# Mutations in a minibinder against immunity-related GTPase family M protein 1-like

The target was immunity-related GTPase family M protein 1-like, from Carnivora.

Target sequence: MEKTLGGRKLLEMVSVIRGTLKTASSAPVSIAVTGDSGNGMSSFINALRGIGHEENDSAPTGVVRTTQIPTHYFYPHFPNVVLWDLPGTGAATQSLENYLEEMQFSQYDLFIIIASEQFSMTFVKLAKTIQGLGKRFYIVWTKLDRDLSTSALLEERLLKNIRDNIRETLQKEGVCEPNIFLVSSFDPLLHGFPELRVTLHRDISDIRYHDPLENLSHTYEKAINDEVTTCREKISSKSFDTLGIQNADDLEESLTAYHLLFGVDDESLQQMAQSMGKPTEEYRAIMKSWDLYTVLRGDWPLSFMNCNTVSCLYSILSYIPLLGDFIFNSLRKWKHRRLLEIVSKDTKAILKKILTDSII

Starting binder sequence: GKKKIYIIYIMFLVLAFILGILEGDDDDDDDAEKSFDELLKDIFEFMPKFAEKYLGPNSPIVKLFKKAAKDPSIKTLISVIKELKKLI

Predicted complex (target, then binder):
Amino acid sequence: MEKTLGGRKLLEMVSVIRGTLKTASSAPVSIAVTGDSGNGMSSFINALRGIGHEENDSAPTGVVRTTQIPTHYFYPHFPNVVLWDLPGTGAATQSLENYLEEMQFSQYDLFIIIASEQFSMTFVKLAKTIQGLGKRFYIVWTKLDRDLSTSALLEERLLKNIRDNIRETLQKEGVCEPNIFLVSSFDPLLHGFPELRVTLHRDISDIRYHDPLENLSHTYEKAINDEVTTCREKISSKSFDTLGIQNADDLEESLTAYHLLFGVDDESLQQMAQSMGKPTEEYRAIMKSWDLYTVLRGDWPLSFMNCNTVSCLYSILSYIPLLGDFIFNSLRKWKHRRLLEIVSKDTKAILKKILTDSII
Amino acid sequence: GKKKIYIIYIMFLVLAFILGILEGDDDDDDDAEKSFDELLKDIFEFMPKFAEKYLGPNSPIVKLFKKAAKDPSIKTLISVIKELKKLI
């Protein structure tokens, strides 16, 4: 049936979203590893990659070796993800400010700041710079095995002391709630390492899908807004028949017509929900315009206009038909614009739900 | 005359009715406000012409509606209603 073409629009939207997200699943992600020289950045990279220090493509780990230029290593658990082993902040005689300019932090998507022994102002300045760029970062405290072997404190107490010290130092300088992980590069299945991996993998997925999701959302919201503009023009010109509305004073017919125009009628929702593997009720429940009763219960001005108070207005206006004709036409246009607005908001809410459900 | 007074009274009642619709809405959505602004714009664009036809071009009510048409808002609607009430 031609009036079910809205269902094809939702199904086509699901297909486009899924195809776009599948292509985005291999988008490149660059992760910078930075910190002071000698804090175990290369050992950490090897542990994170699941590669032993003696393996063919491992990062160099010797005490006397320092990274002189950014060096990259592929992260084996995700396609097209690159770990950049940056030179340590003290690798040259340069100031921290020169280091930040030379390393061109804007080119990286996510930062891992490696610290051990003491959490100095160098790390605070790194974190503040990265936060100012709007980029995600983690504080990774390495060499936990050494801390545990040299401390008289119980493990739980030691971990709390380290984490609280880092958090308090950053909070004093206005750095909001950083992700902090306490790890040993020799024990990659223990302590904070599993949580680090889970957080990293989630953030890679977020970075990868951020721009495509924004583009899709913008594209479809623009299409909805364009349809609203077209409908408003037809309402203003009283061309209700071109909207599929025979009796413009019948709000139930009008609501059904607007649902069909935006492709959020019940049949279209059922077909789309089936393709998503979800119960239709999940999408129906967010509709504030499900039926006329729901609309009138949720919108006082439209409910007021649909009740018997209009008969009092009719009696008054029977004395001046010119005024009556104008007022009734203006109120009809207003009712339709109001109904259109409610339906368009429901359409946008359905769009957001489809986008969210498609990630899984 | 008496006919002019009835016309003023009817204009007052119509505008008071419209105010009742608009004051009943506590929706803080900007898109909902567009529909109210458009209704008021339609009303205030029409009313000077209507008043001129039935009350004459020199009526103070014509001047009142011409001024209201320059700023179609709920505040202006309330002001117009109050001025019409004084003439009744």

All structures and changes in binding were predicted, not measured.

## 1. I10->W/F36->L/F46->I

Scoring of I10->W/F36->L/F46->I placed its predicted binding far below the starting design, which remained the baseline. In binder helix 1, W10 kept target I316 and I320 but lost Y319. In helix 2, L36 gave up the contacts of F36 with target P301, W334 and R338, while I46 kept target F326 but lost L323. Reduced hydrophobic coverage probably contributed, although no mutation was isolated.

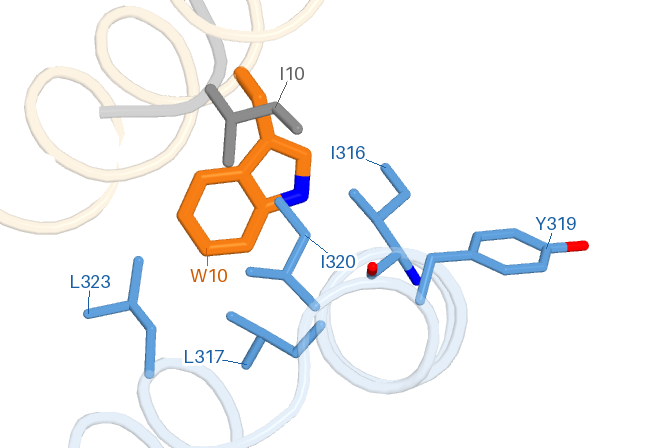
I10->W beside target I316, Y319 and I320, with the old side chain gray, the new one orange and target residues blue. The close-ups each come from a single predicted structure, whose polar contacts are dashed; some don't hold up in repeat predictions, and the text doesn't count them.

## 2. F12->Y/S35->T/D42->E

For F12->Y/S35->T/D42->E, predicted binding moved upward, and this variant became the baseline. In helix 2, T35 hydrogen-bonded to target W334 and rested against R337, both of which serine had only grazed. The longer E42 kept the salt bridge to target R337, lost that to K333 and hydrogen-bonded to S330. Position 12 had no stable target contact before or after, suggesting that the gain came from helix 2.

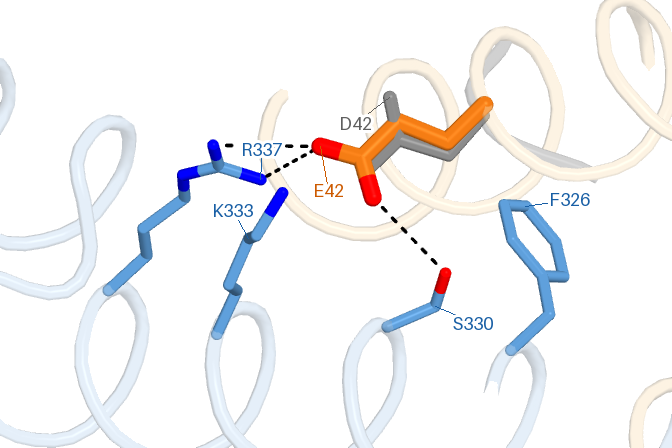
D42->E with target S330, K333 and R337.

## 3. V14->S/L39->F/M47->F

V14->S/L39->F/M47->F gave a much worse predicted binder. In helix 1, the small, polar S14 kept target I327 but lost L317. In helix 2, F39 retained target S330 and W334 but lost L331, while F47 gained packing against L323 and F326. The losses at positions 14 and 39 may have outweighed that gain.

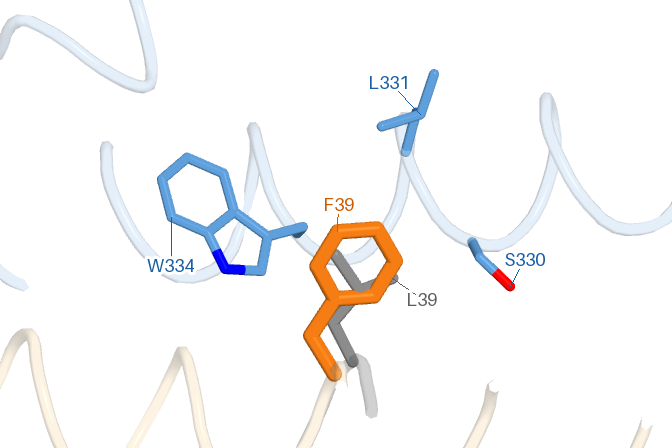
L39->F with target S330, L331 and W334.

## 4. V14->F/D29->W/L39->N

The calculations placed V14->F/D29->W/L39->N far below the baseline. F14 added target F326 to its contacts, but W29 removed the binder loop's salt bridge to target K345. N39 exchanged packing against target S330 and L331 for hydrogen bonds to W334 and R337. These bonds may have been poor compensation for a charge pair and a buried leucine.

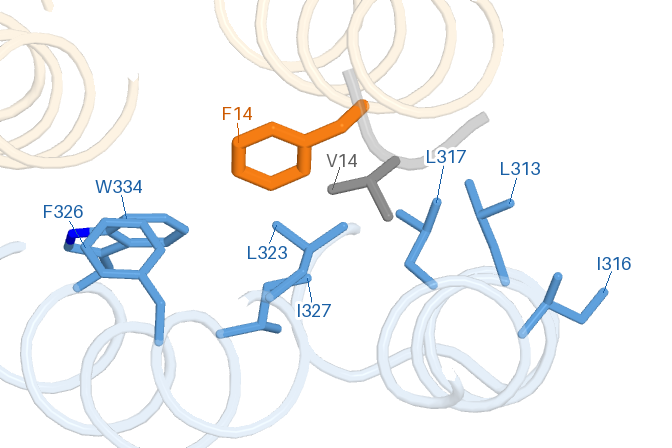
V14->F with target L317, F326 and I327.

## 5. L39->E/E42->R/Y54->H

With L39->E/E42->R/Y54->H, predicted binding fell sharply. The complex could not be modelled reliably, so the new contacts were unknown. In the baseline, binder L39 lay against target L331 and W334, E42 paired with target R337, and Y54 touched target L322. Burying a carboxylate and facing R337 with another arginine were plausible penalties.

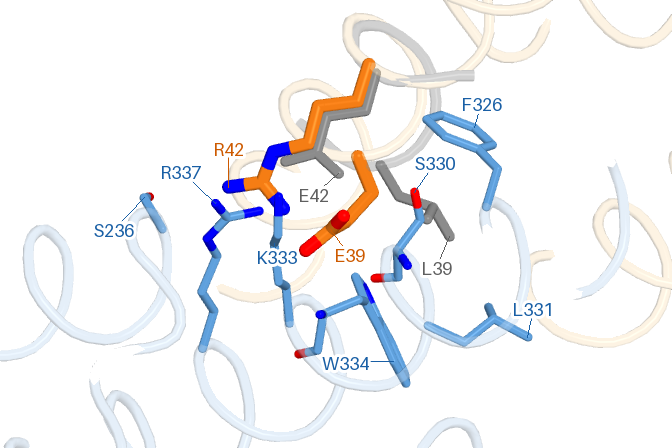
L39->E/E42->R overlaid on the baseline pose, with target L331, K333, W334 and R337.

## 6. E23->Q/E38->F/F50->L

E23->Q/E38->F/F50->L was predicted to be a much worse binder. Q23, in helix 1, lost its hold on target W300. In helix 2, F38 traded a salt bridge with target R232 for packing against K333, W334 and R337, and the smaller L50 no longer reached target L322. The basic patch may have suited an acid better than a ring.

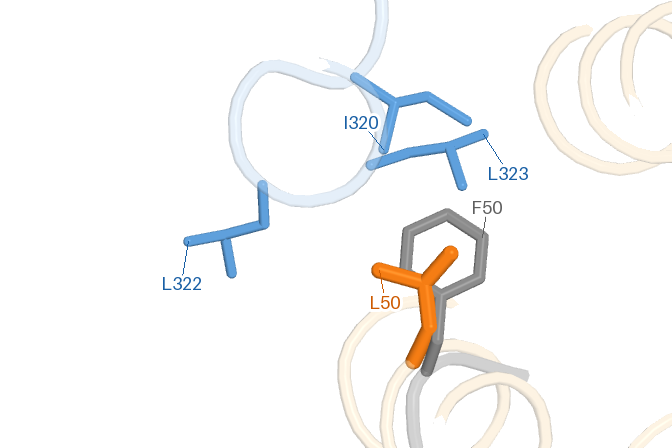
F50->L with target I320, L322 and L323.

## 7. G1->S/K34->R/M47->F

Scoring put G1->S/K34->R/M47->F about level with the baseline in predicted binding, and it was not retained. Position 1 still made no stable contact, while R34 brought positive charge near target R232. F47 settled against target L323, which methionine had only brushed. Its tolerance here suggested that the other mutations drove the decline in variant 3.

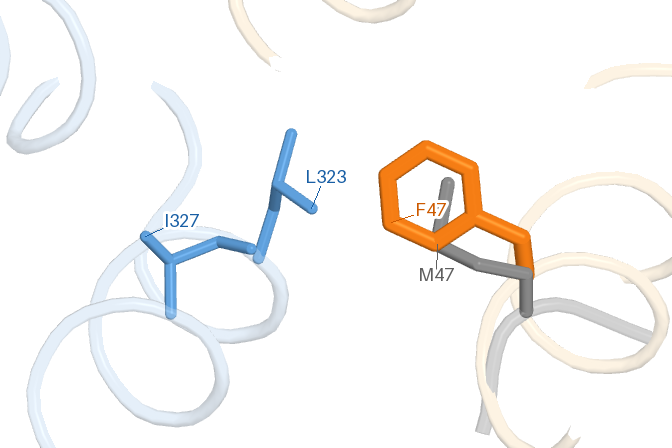
M47->F with target L323 and I327.

## 8. L13->F/F17->H/Y54->E

Predicted binding showed no clear movement with L13->F/F17->H/Y54->E, and the baseline stood. In helix 1, H17 kept target T309 and L313 but lost F304, M305 and V310, whereas F13 reached L313 as well as I316. E54 lost target L322. The new ring at position 13 may have offset these losses.

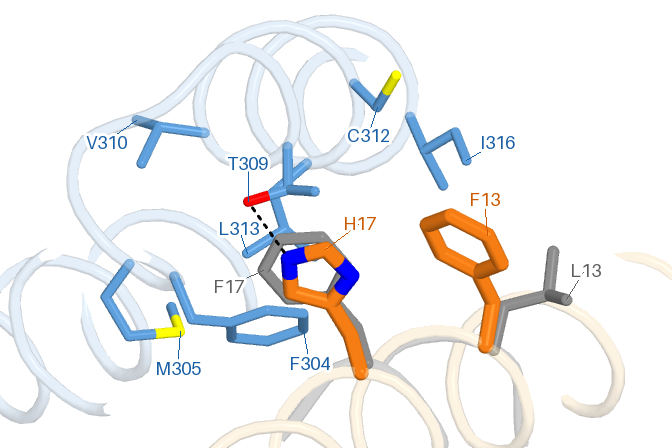
L13->F/F17->H with target F304, M305, T309, L313 and I316.

## 9. I21->M/E23->D/I43->L

I21->M/E23->D/I43->L produced essentially no change in predicted binding and was not adopted. M21 preserved packing against target P301, F304, M305 and W334. D23 still touched target W300, without the backbone hydrogen bond, and L43 remained at the edge of target F326 and I327. These conservative exchanges largely preserved both chemistry and contacts.

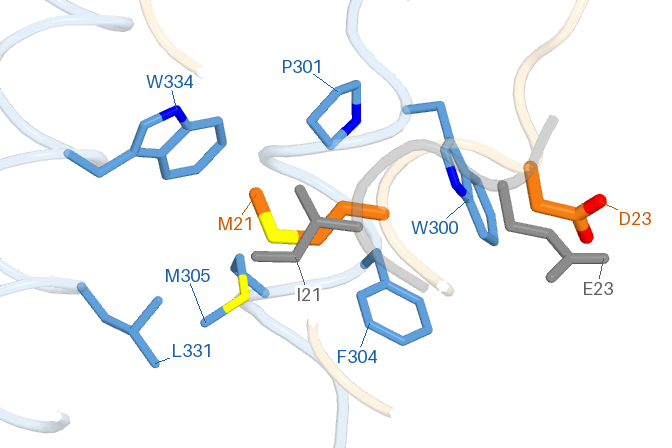
I21->M/E23->D with target W300, P301, F304, M305 and W334.

## 10. L13->R/A32->L/I43->E

The prediction for L13->R/A32->L/I43->E lay far below the baseline. No dependable binding arrangement emerged. Previously, binder L13 had contacted target I316, A32 had grazed target R338, and I43 had bordered target F326 and I327. Placing charges beside nonpolar surfaces, where they would shed water without finding partners, was a possible cause.

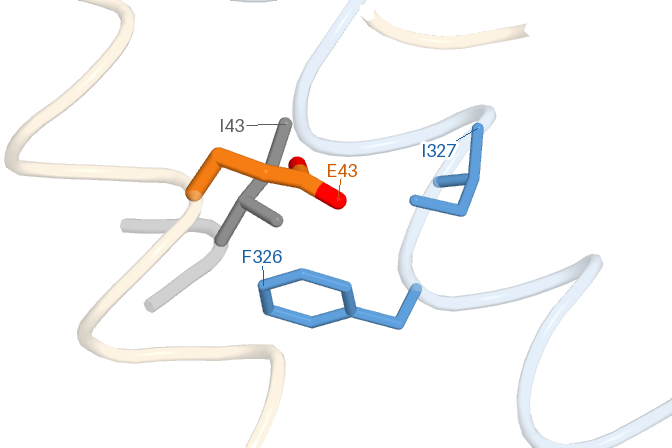
I43->E overlaid on the baseline pose, with target F326 and I327.

## 11. I21->V/L39->M/E42->L

For I21->V/L39->M/E42->L, predicted binding went steeply downward. The binder's placement was uncertain, leaving only the old contacts as a guide. L42 could not reproduce glutamate's polar bonds to target S330 and R337. Valine may also have underfilled the site by target F304 and M305, and methionine may have fitted less well between L331 and W334.

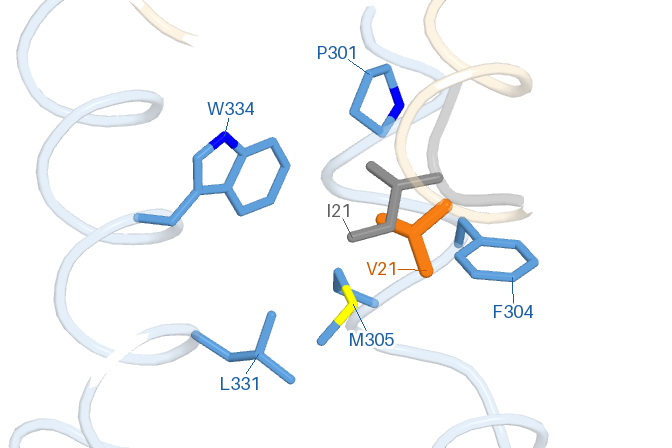
I21->V overlaid on the baseline pose, with target P301, F304, M305 and W334.

## 12. V14->K/L22->V/Y54->W

V14->K/L22->V/Y54->W yielded a far weaker binder in the model. K14 kept target I327 but exchanged L317 for Y314, and nearby binder residues lost target I316 and L313. V22 lost a marginal contact with target W300, while W54 moved from target L322 to I320. A charge within the hydrophobic face may have unsettled helix 1.

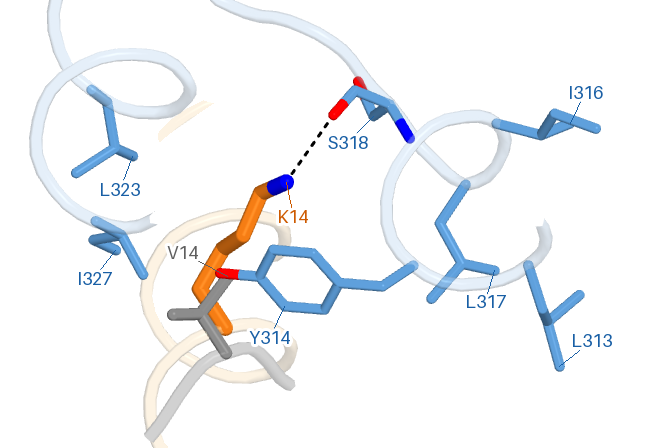
V14->K with target Y314, L317 and I327.

## 13. L22->I/E38->R/L39->I

Scoring left L22->I/E38->R/L39->I far below the baseline in predicted binding. Its contacts could not be assigned with confidence. R38 reversed the charge that had paired with target R232, probably inviting repulsion. The beta-branched I39 may also have fitted poorly against target L331 and W334, whereas position 22 had made little contact to begin with.

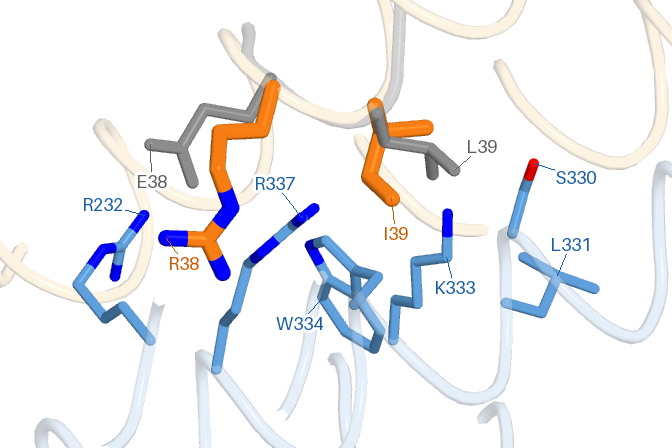
E38->R/L39->I overlaid on the baseline pose, with target R232, L331, W334 and R337.

## 14. I7->L/F17->M/A32->G

With I7->L/F17->M/A32->G, predicted binding held roughly steady, and the baseline was kept. M17 lost target T309 but still covered F304, M305, V310 and L313, suggesting that a flexible hydrophobic chain could replace the ring. L7 drew back from target I320, while the G32 backbone hydrogen-bonded to target E341.

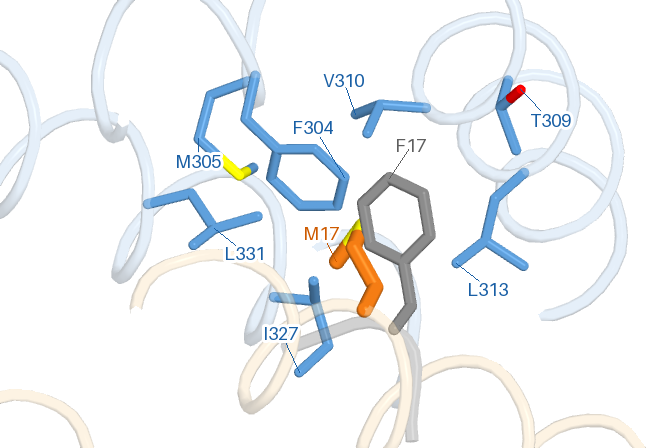
F17->M with target F304, M305, V310 and L313.

## 15. I10->F/G20->Q/F36->N

I10->F/G20->Q/F36->N gave a better predicted binder and became the baseline. In helix 1, F10 added target Y319 to I316 and I320, and Q20 lay against target F304, which glycine had scarcely reached. N36 replaced a glancing contact with target W334 by a hydrogen bond. Together these gains apparently outweighed the lost backbone hydrogen bonds to target W300, although their shares were not separated.

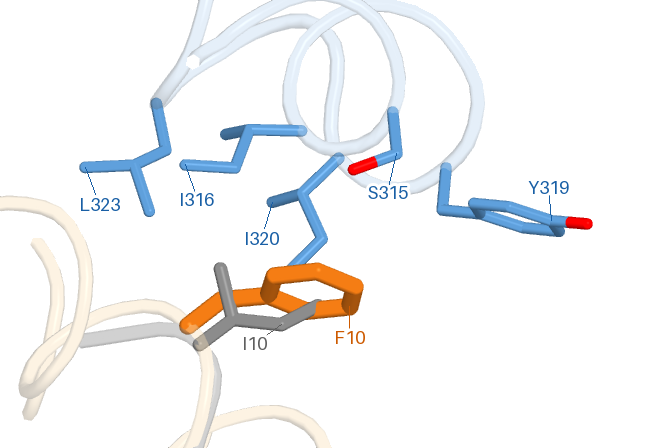
I10->F with target I316, Y319 and I320.

## Final design and target preferences

Variant 15 was the best design overall. It carried I10->F/F12->Y/G20->Q/S35->T/F36->N/D42->E, had a confidently modelled interface and was predicted to bind far better than the start.

Final binder sequence: GKKKIYIIYFMYLVLAFILQILEGDDDDDDDAEKTNDELLKEIFEFMPKFAEKYLGPNSPIVKLFKKAAKDPSIKTLISVIKELKKLI

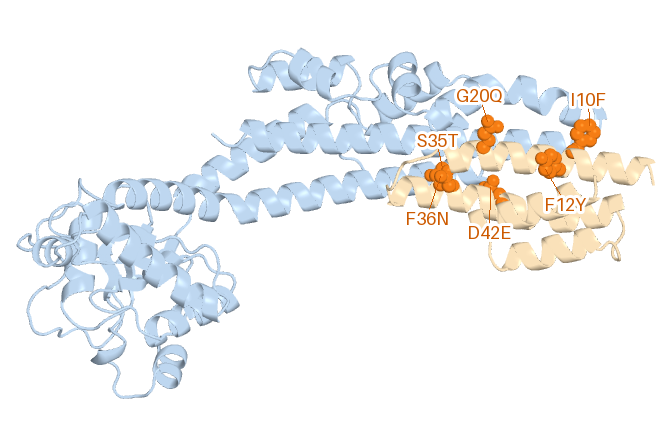
The final complex, with the target pale blue, the binder pale orange and side chains that differ from the start as orange spheres.

The predictions favored hydrophobic coverage of the target from F304 to I327, supplied by binder F10, V14, F17, I21, F46 and F50. Alongside other mutations, position 17 tolerated methionine or histidine, and position 21 methionine. Leucine appeared preferable at position 39, against target W334: every variant replacing it fared much worse, although each carried other mutations.

Beside this nonpolar face, the predictions favored acids opposite the target's basic residues. Binder D25 paired with target R338, D27 and D29 with K345, E38 with R232 and R337, and E42 with K333 and R337. Small hydrogen-bonding side chains suited binder positions 35 and 36, near target W334.

Because mutations came in groups, the features to avoid remained inferences. The predictions disfavored variants with polar or charged residues at position 14, charges at 13 and 43, smaller aliphatic residues at 46 or 50, or loss of the acids at 29, 38 or 42.